# Shaping a minibinder against the phosphatase NudJ

The target is NudJ, a phosphatase from Gammaproteobacteria, possibly represented here by just one domain.

Target sequence: MSKKNGQPHLTVAAIVQKDNHFLMVKEIQDGIEVLNQPAGHVENNESLTSAVIRETLEESGWLVEPKGVLGFYTLTPHPEADTYHRICIVCDAIEQTSKELDLDIIESMWVHENEIEKHALRSPLVKKCIDDFLSSQKRNASLIPLNVICNDYL

The binder is a 64-residue miniprotein that faces it with two helices.

Starting binder sequence: DRELRYLLLYYQFVEMYARQIANGEDLERSARKFERNLKIYEAYAKRFPNYVYDEDAGDFVEAQ

Structure prediction before any mutation:
Amino acid sequence: MSKKNGQPHLTVAAIVQKDNHFLMVKEIQDGIEVLNQPAGHVENNESLTSAVIRETLEESGWLVEPKGVLGFYTLTPHPEADTYHRICIVCDAIEQTSKELDLDIIESMWVHENEIEKHALRSPLVKKCIDDFLSSQKRNASLIPLNVICNDYL
Amino acid sequence: DRELRYLLLYYQFVEMYARQIANGEDLERSARKFERNLKIYEAYAKRFPNYVYDEDAGDFVEAQ
């Protein structure tokens, strides 16, 4: 039976930096082009790291290698919306294996860190995750290691 | 080998959407995702001409 008030959403997002640029995707939200990290729902029978590789591949055509967890973010955009749990995973870009875009994605692009806010953003978490990553990088802080993710019962 | 692990992951993404199609789950979306991931998988698999998927192993093995 369909949920009337919805259920919380488990999602992953990729923070992929190369040469002071971030891998971003542009999509339509309510008729407006908005910028987001490659991101999406974790599928049934799928690990968090598999999900972020898959979503990044599907939405941007890039193969990425997960390196660590930046953080866990929660957003309820307004009182009647579903709650989104977004796990931001820092990844290295390996190569672009496809230049074809997912039908839901207008454009995949590398955006300089100073240009992010010149775009309409999908949510406040888009900027928050980038700011936290840049702050962490300036402090030379370690990421949460991937081995905190247990897949033994997947 | 890291590249072989990515090959297996790409195969598993294709298999995931194939299963959704077989189960009648969101057919338009599942078929679109299957086709896209299949193209990506097939292109990547060309790098490993001596490997085949072994269902018993659940992994790619060198063809003999």

The target site spans a helix bearing Ser50, Ile53, Arg54, Leu57 and Glu58, strands bearing Leu63, Glu65, Ile94 and Glu95, and loops around Glu43 and Asp102. All structures and outcomes here are computed predictions, not assay results. Each variant is built on the best design so far and compared with it.

## 1. Positions 36 and 37

Problem: Binder Arg36 hydrogen-bonds to the backbone of target Glu58 and Glu100, and binder Asn37 to Glu58. How would the binder fare with arginine 36 to methionine and asparagine 37 to leucine?

Solution: Likely better, and both edits are kept. The new side chains and binder Lys33 pack against target Glu58, and Met36 also meets Asp102. Packing may serve better here than those hydrogen bonds, though neither edit is isolated.

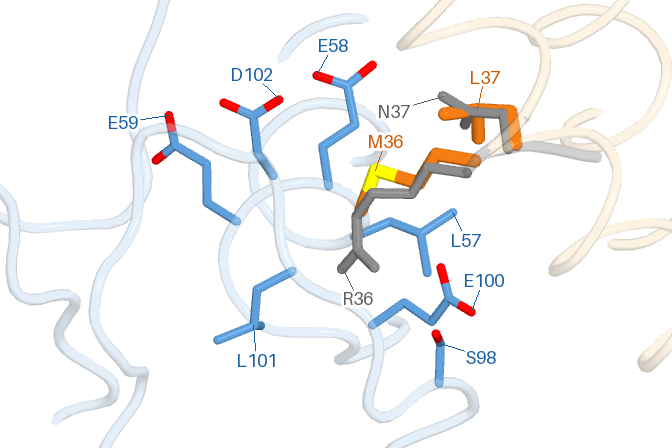
Arginine 36 to methionine and asparagine 37 to leucine near target Glu58 and Asp102, with old side chains gray, new ones orange and target residues blue. Only one of the repeated predictions is pictured each time, with dashes for its possible hydrogen bonds; some don't hold up in repeat predictions, and the text doesn't count them.

## 2. Position 13

Problem: Binder Phe13 rests on target Ile53, Arg54 and Leu57. Is phenylalanine 13 to tryptophan bad news for predicted binding?

Solution: Yes, very bad news. The variant cannot be placed confidently on the target. Perhaps the larger ring does not fit among its present neighbours.

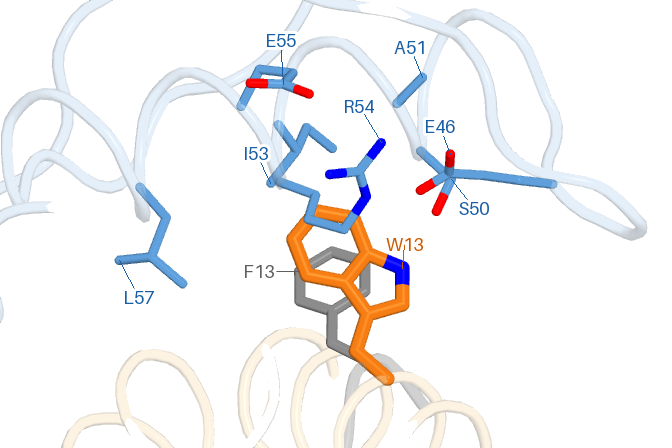
Phenylalanine 13 to tryptophan, overlaid on the earlier pose, by target Ile53, Arg54 and Leu57.

## 3. Positions 2, 20 and 36

Problem: Binder Arg2 grazes target Ile94, Gln20 hydrogen-bonds to target Glu43, and Met36 lies against target Glu58 and Asp102. Is predicted binding looser after arginine 2 to methionine, glutamine 20 to leucine and methionine 36 to lysine?

Solution: Yes, much looser. Lys36 reaches the target backbone as arginine did, but gives up methionine's packing, and Leu20 cannot hydrogen-bond to Glu43. Either loss could matter.

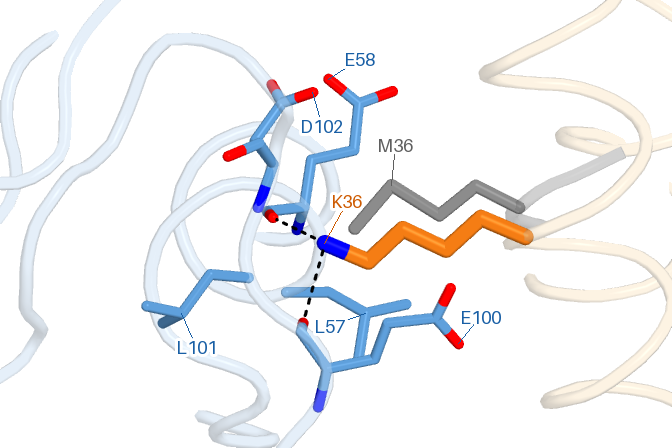
Methionine 36 to lysine near target Glu58, Glu100 and Asp102.

## 4. Position 58

Problem: Binder Gly58 sits in a strand, with no stable target contact. What would you expect from glycine 58 to arginine?

Solution: Expect stronger binding, probably, so the edit stays. Arg58 makes no lasting contact either, although binder Met36 now packs on target Glu100. The contacts offer little explanation; replacing a flexible glycine may steady the strand.

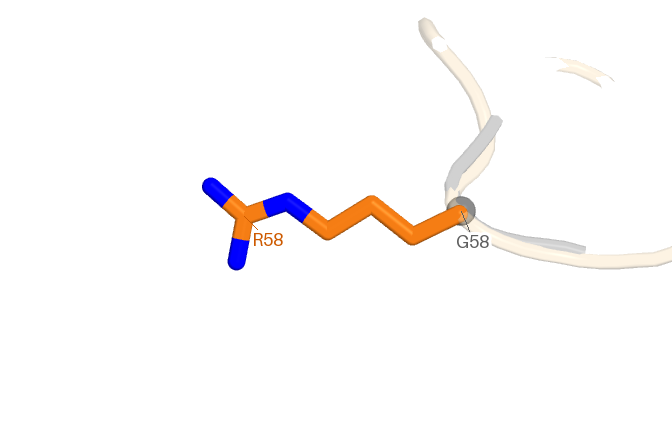
Glycine 58 to arginine, with no target residue near enough to draw.

## 5. Position 16

Problem: Binder Met16 lies against target Glu43 and Arg54. How would methionine 16 to glutamate fare?

Solution: Likely far worse, with no reliable pose. The new carboxylate is plausibly repelled by target Glu43 and Glu46.

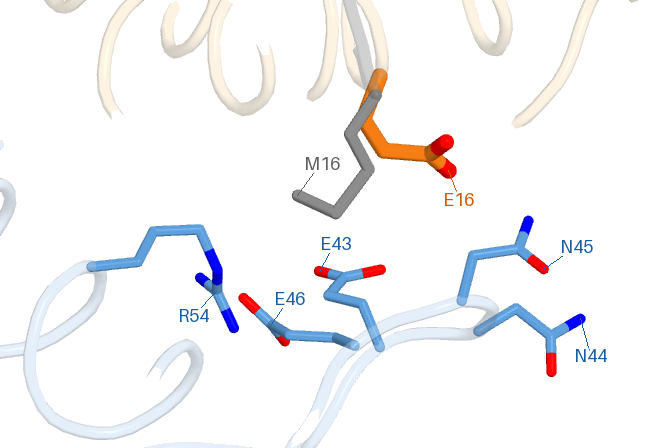
Methionine 16 to glutamate near target Glu43, Glu46 and Arg54.

## 6. Positions 13 and 20

Problem: Binder Phe13 covers target Ile53, Arg54 and Leu57, and binder Gln20 bonds to Glu43. Are phenylalanine 13 to tryptophan and glutamine 20 to lysine bad news?

Solution: Yes, predicted binding weakens. Trp13 hydrogen-bonds to target Ser50 and Lys20 pairs with target Glu43. However, position 13 leaves Leu57, and binder Tyr10 loses target Leu63 and Thr97, suggesting that the two rings crowd each other.

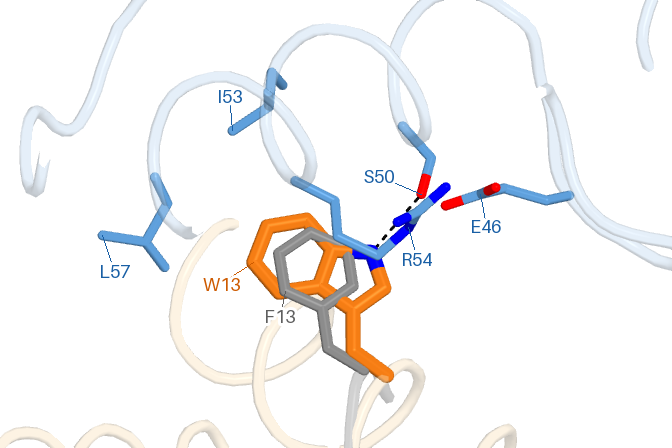
Phenylalanine 13 to tryptophan among target Ser50, Ile53, Arg54 and Leu57.

## 7. Positions 39 and 47

Problem: Binder Lys39 touches target Glu100, and binder Arg47 forms a salt bridge with Glu95. Is the target predicted to be held less tightly after lysine 39 to tyrosine and arginine 47 to glutamate?

Solution: Yes, far less tightly. Neither replacement keeps a steady contact. Removing two positive charges and adding a negative one probably suits this acidic surface poorly.

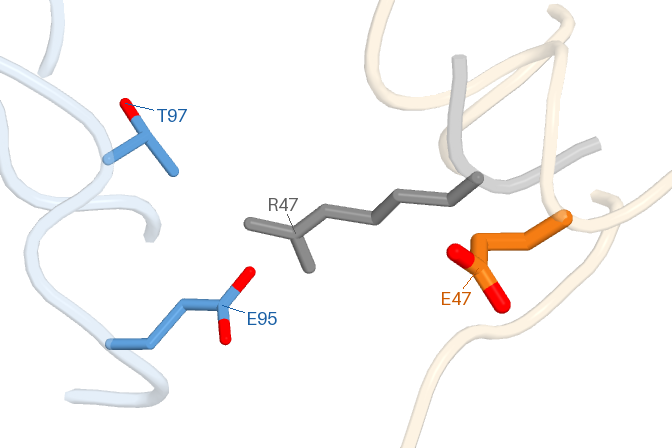
Arginine 47 to glutamate beside target Glu95 and Thr97.

## 8. Positions 10, 13 and 59

Problem: Binder Tyr10 contacts target Leu57, Leu63 and Thr97, Phe13 sits on the target helix, and Asp59 has no steady partner. What would you expect from tyrosine 10 to methionine, phenylalanine 13 to tryptophan and aspartate 59 to alanine?

Solution: Expect stronger binding, and all three edits carry forward. Trp13 now bonds to target Ser50 while covering Ile53, Arg54 and Leu57, and Met10 keeps target Leu63. The slimmer methionine may make room for tryptophan, which fared poorly alongside Tyr10, but no single edit can claim the gain.

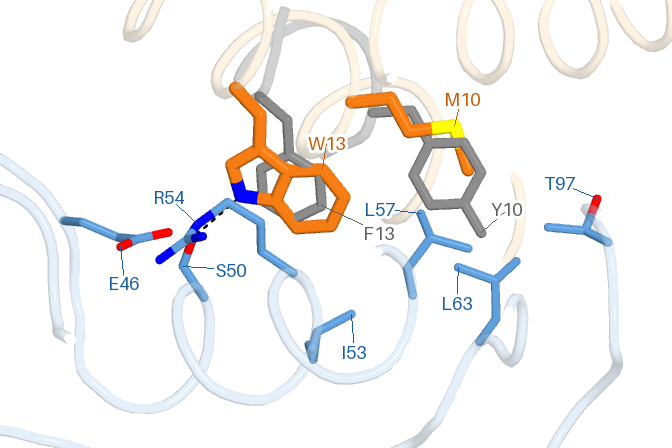
Tyrosine 10 to methionine and phenylalanine 13 to tryptophan by target Ser50, Leu57 and Leu63.

## 9. Position 10

Problem: Binder Met10 packs against target Leu63. How would the binder fare with methionine 10 to lysine?

Solution: Likely far worse. Lys10 only brushes target Leu57 and Leu63, and binder Tyr44 loses Leu63. A charge seems unwelcome on this hydrophobic patch.

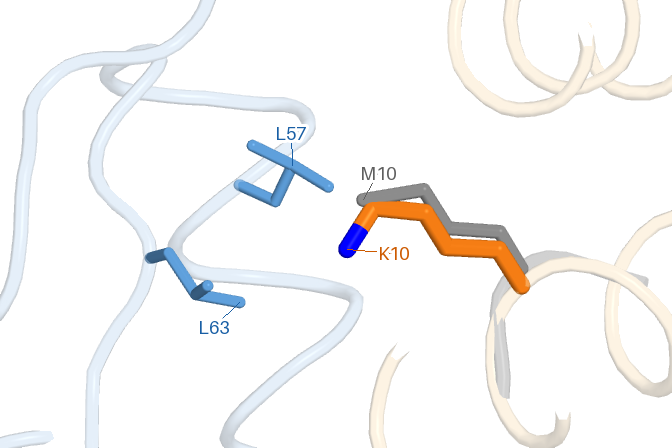
Methionine 10 to lysine near target Leu57 and Leu63.

## 10. Positions 6, 40 and 44

Problem: Binder Tyr6 contacts target Ile53, Leu63, Val64 and Ile94; Ile40 meets target Leu57 and Ser98; Tyr44 meets target Leu63. Are tyrosine 6 to glutamine, isoleucine 40 to asparagine and tyrosine 44 to threonine bad news?

Solution: Yes, predicted binding falls sharply. Gln6 keeps only Leu63, Asn40 only Leu57, and Thr44 nothing steady. Together, these polar replacements probably leave the patch poorly covered.

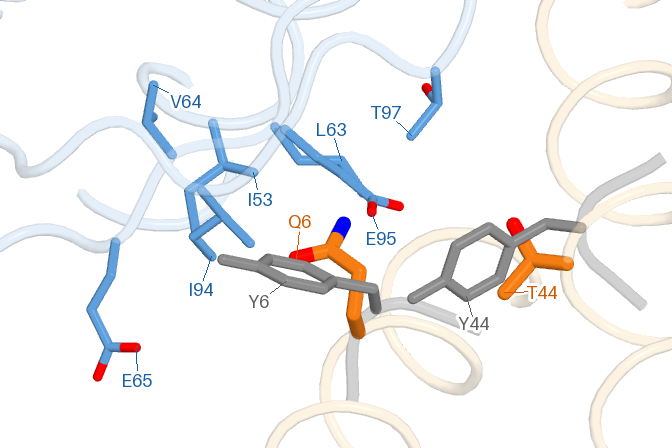
Tyrosine 6 to glutamine and tyrosine 44 to threonine around target Leu63 and Ile94.

## 11. Positions 2, 9 and 40

Problem: Binder Arg2 packs on target Ile94, Leu9 on target Ile53, and Ile40 on target Leu57 and Ser98. Does predicted binding loosen after arginine 2 to methionine, leucine 9 to glutamate and isoleucine 40 to tyrosine?

Solution: Yes, it loosens. Glu9 hydrogen-bonds to target Ser50 and Tyr40 to the target's Glu100 backbone, while Met2 shifts to target Glu65. The new bonds may not repay the lost packing at positions 2 and 9, or binder Arg5's broken salt bridge to Glu65.

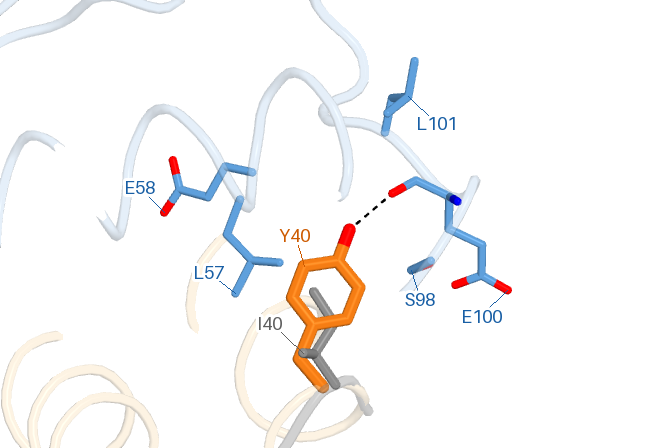
Isoleucine 40 to tyrosine near target Leu57, Ser98 and Glu100.

## 12. Positions 13 and 44

Problem: Binder Trp13 spans the target helix from Ser50 to Leu57, and binder Tyr44 touches Leu63. What would you expect from tryptophan 13 to valine and tyrosine 44 to tryptophan?

Solution: Expect much weaker binding. Trp44 adds contacts with target Glu95 and Thr97, but Val13 retains only target Arg54. Valine is plausibly too small, though Trp44 may share the blame.

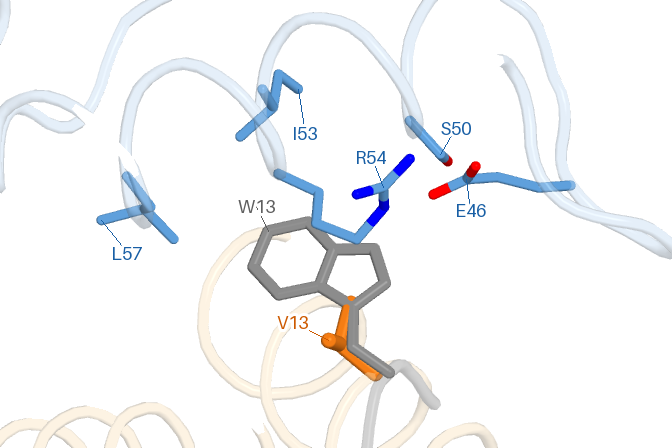
Tryptophan 13 to valine by target Ser50, Ile53, Arg54 and Leu57.

## 13. Position 44

Problem: Binder Tyr44 leans on target Leu63. How would tyrosine 44 to serine fare?

Solution: Likely far worse. Ser44 loses touch with the target, and binder Arg47 loses its bond to Thr97. Serine retains a hydroxyl, so the missing ring and its reach probably explain the drop.

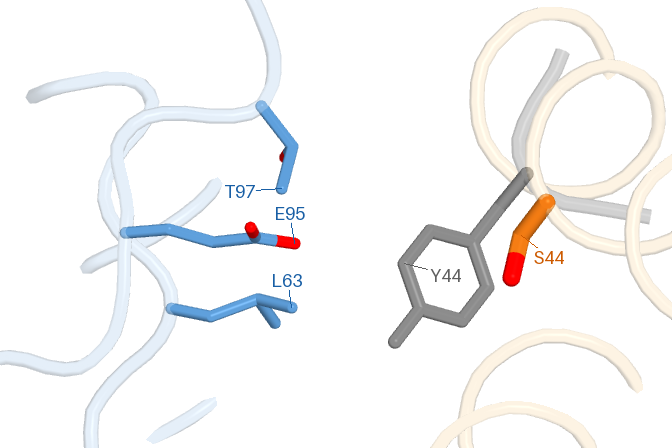
Tyrosine 44 to serine near target Leu63, Glu95 and Thr97.

## 14. Positions 13 and 16

Problem: Binder Trp13 lies on the target helix, and binder Met16 now meets Glu43 and Glu46. Are tryptophan 13 to aspartate and methionine 16 to glutamine bad news?

Solution: Yes, the prediction is far worse and gives no trustworthy pose. Lost hydrophobic surface and an added acid are plausible causes.

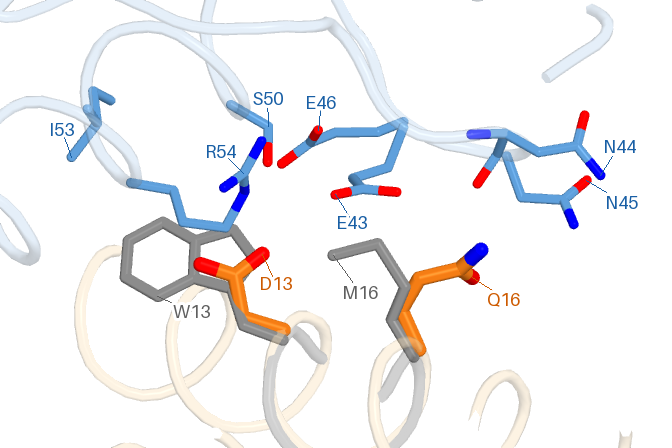
Tryptophan 13 to aspartate and methionine 16 to glutamine, overlaid on the earlier pose, near target Glu43 and Ile53.

## 15. Positions 13 and 33

Problem: Binder Trp13 packs on the target helix and bonds to Ser50; binder Lys33 forms salt bridges with target Glu58 and Asp102. Is predicted binding looser after tryptophan 13 to tyrosine and lysine 33 to histidine?

Solution: Yes, far looser, and the binder's placement is uncertain. The shorter, mostly neutral histidine probably cannot sustain those bridges, but the ring change may also matter.

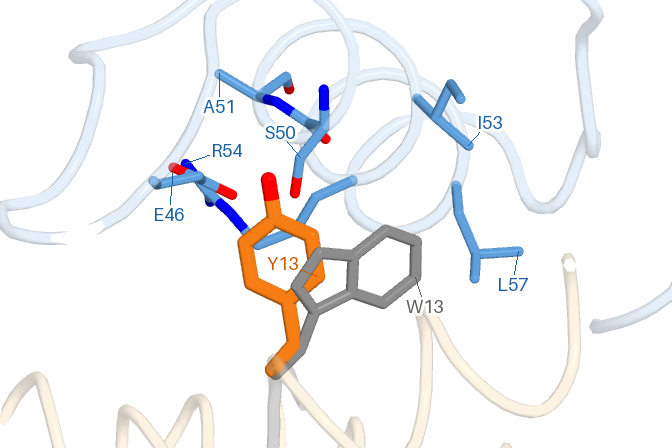
Tryptophan 13 to tyrosine, overlaid on the earlier pose, by target Ser50, Ile53 and Leu57.

## 16. Position 47

Problem: Binder Arg47 pairs with target Glu95 and hydrogen-bonds to Thr97. What would you expect from arginine 47 to valine?

Solution: Expect much weaker binding. Val47 holds neither partner, and binder Arg32 loses target Asp102 and Leu103. As with glutamate earlier, the missing long, positive side chain is the likely cause.

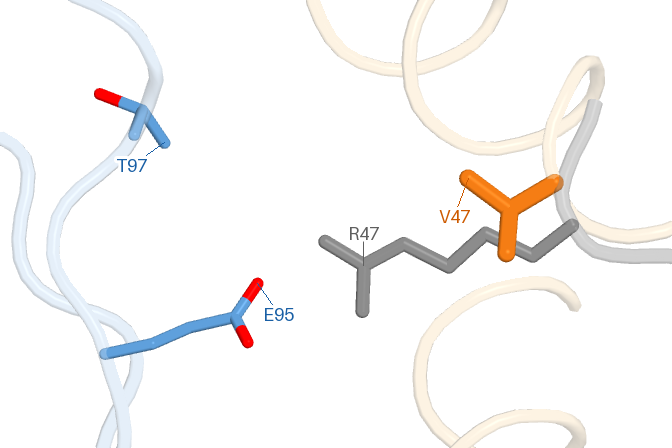
Arginine 47 to valine beside target Glu95 and Thr97.

## 17. Position 19

Problem: Binder Arg19 has no consistent target contact. How would arginine 19 to tyrosine fare?

Solution: Likely on par, and the edit is not kept. Tyr19 also stays clear of the target, which probably explains the tolerance.

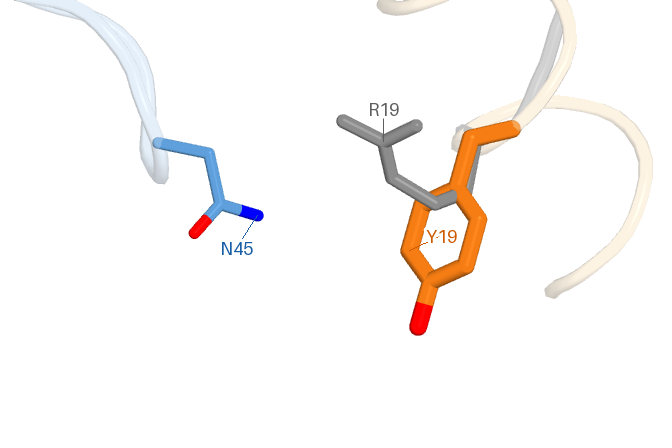
Arginine 19 to tyrosine near target Asn45.

## 18. Position 6

Problem: Binder Tyr6 packs on target Ile53, Leu63 and Ile94 and bonds to the Val64 backbone. Is tyrosine 6 to phenylalanine bad news?

Solution: No, the prediction is neither good nor bad, and tyrosine stays. Phe6 loses the hydrogen bond but packs on target Leu63, Val64 and Ile94. The ring appears to matter more than the hydroxyl.

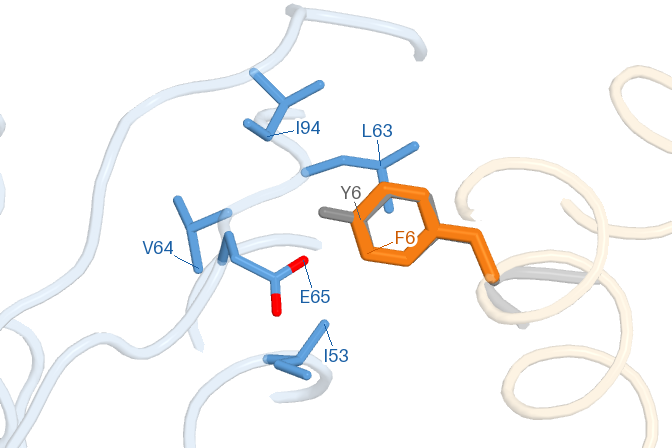
Tyrosine 6 to phenylalanine among target Leu63, Val64 and Ile94.

## 19. Positions 2, 16 and 20

Problem: Binder Arg2 meets target Ile94, Met16 meets target Glu43 and Glu46, and Gln20 bonds to target Glu43. Does predicted binding loosen after arginine 2 to threonine, methionine 16 to arginine and glutamine 20 to histidine?

Solution: Yes, it loosens. Arg16 gains a salt bridge to target Glu46 but approaches the positive Arg54, which binder Tyr17 releases. Thr2 and His20 make only glancing contacts. These costs may together outweigh the new bridge.

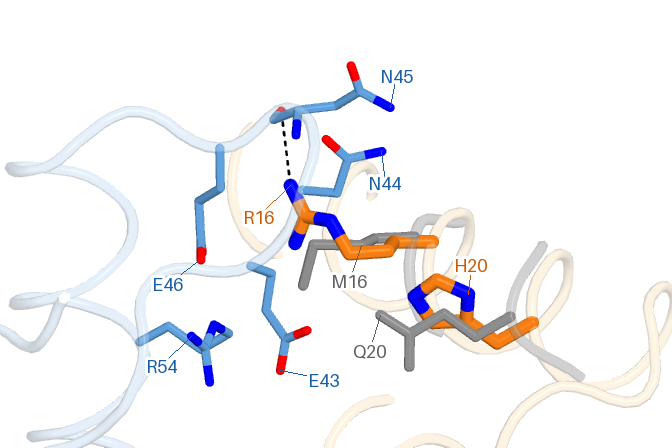
Methionine 16 to arginine and glutamine 20 to histidine near target Glu43, Glu46 and Arg54.

## What the target wants

The best design overall is variant 8, carrying Met10, Trp13, Met36, Leu37, Arg58 and Ala59. It is predicted to bind far better than the start, with a confidently modelled interface.

Final binder sequence: DRELRYLLLMYQWVEMYARQIANGEDLERSARKFEMLLKIYEAYAKRFPNYVYDEDARAFVEAQ

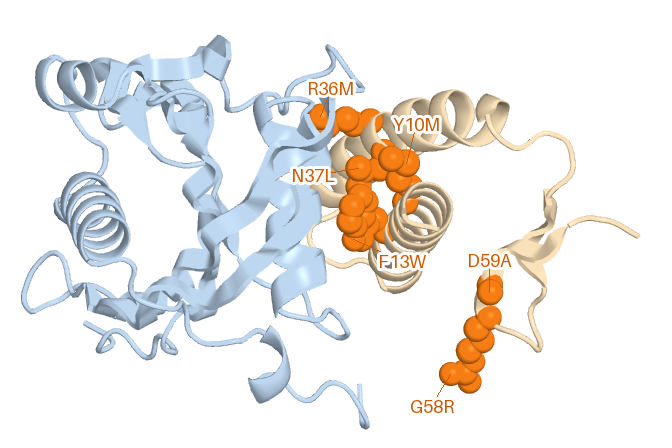
The final complex, with the target pale blue, the binder pale orange and side chains changed from the start as orange spheres.

The predictions favor hydrophobic cover over target Ile53, Leu57, Leu63 and Ile94. On the binder, that means an aromatic ring at 6, a large ring at 44, and tryptophan at 13 when accompanied by methionine at 10. Leu9 and Ile40 complete the cover, though they were changed only alongside other edits.

Around this patch, the predictions favor positive side chains facing target acids, most clearly binder Arg47 opposite Glu95, with Arg29, Arg32 and Lys33 also forming salt bridges. Yet uncharged methionine appears to suit binder position 16, between charges of both signs, and position 36, in company with Leu37.

They argue against charge at binder position 10, acid at 16, and small side chains at 44 or 47 and probably 13. Above all, a new hydrogen bond or salt bridge does not ensure better predicted binding when neighbouring packing is lost.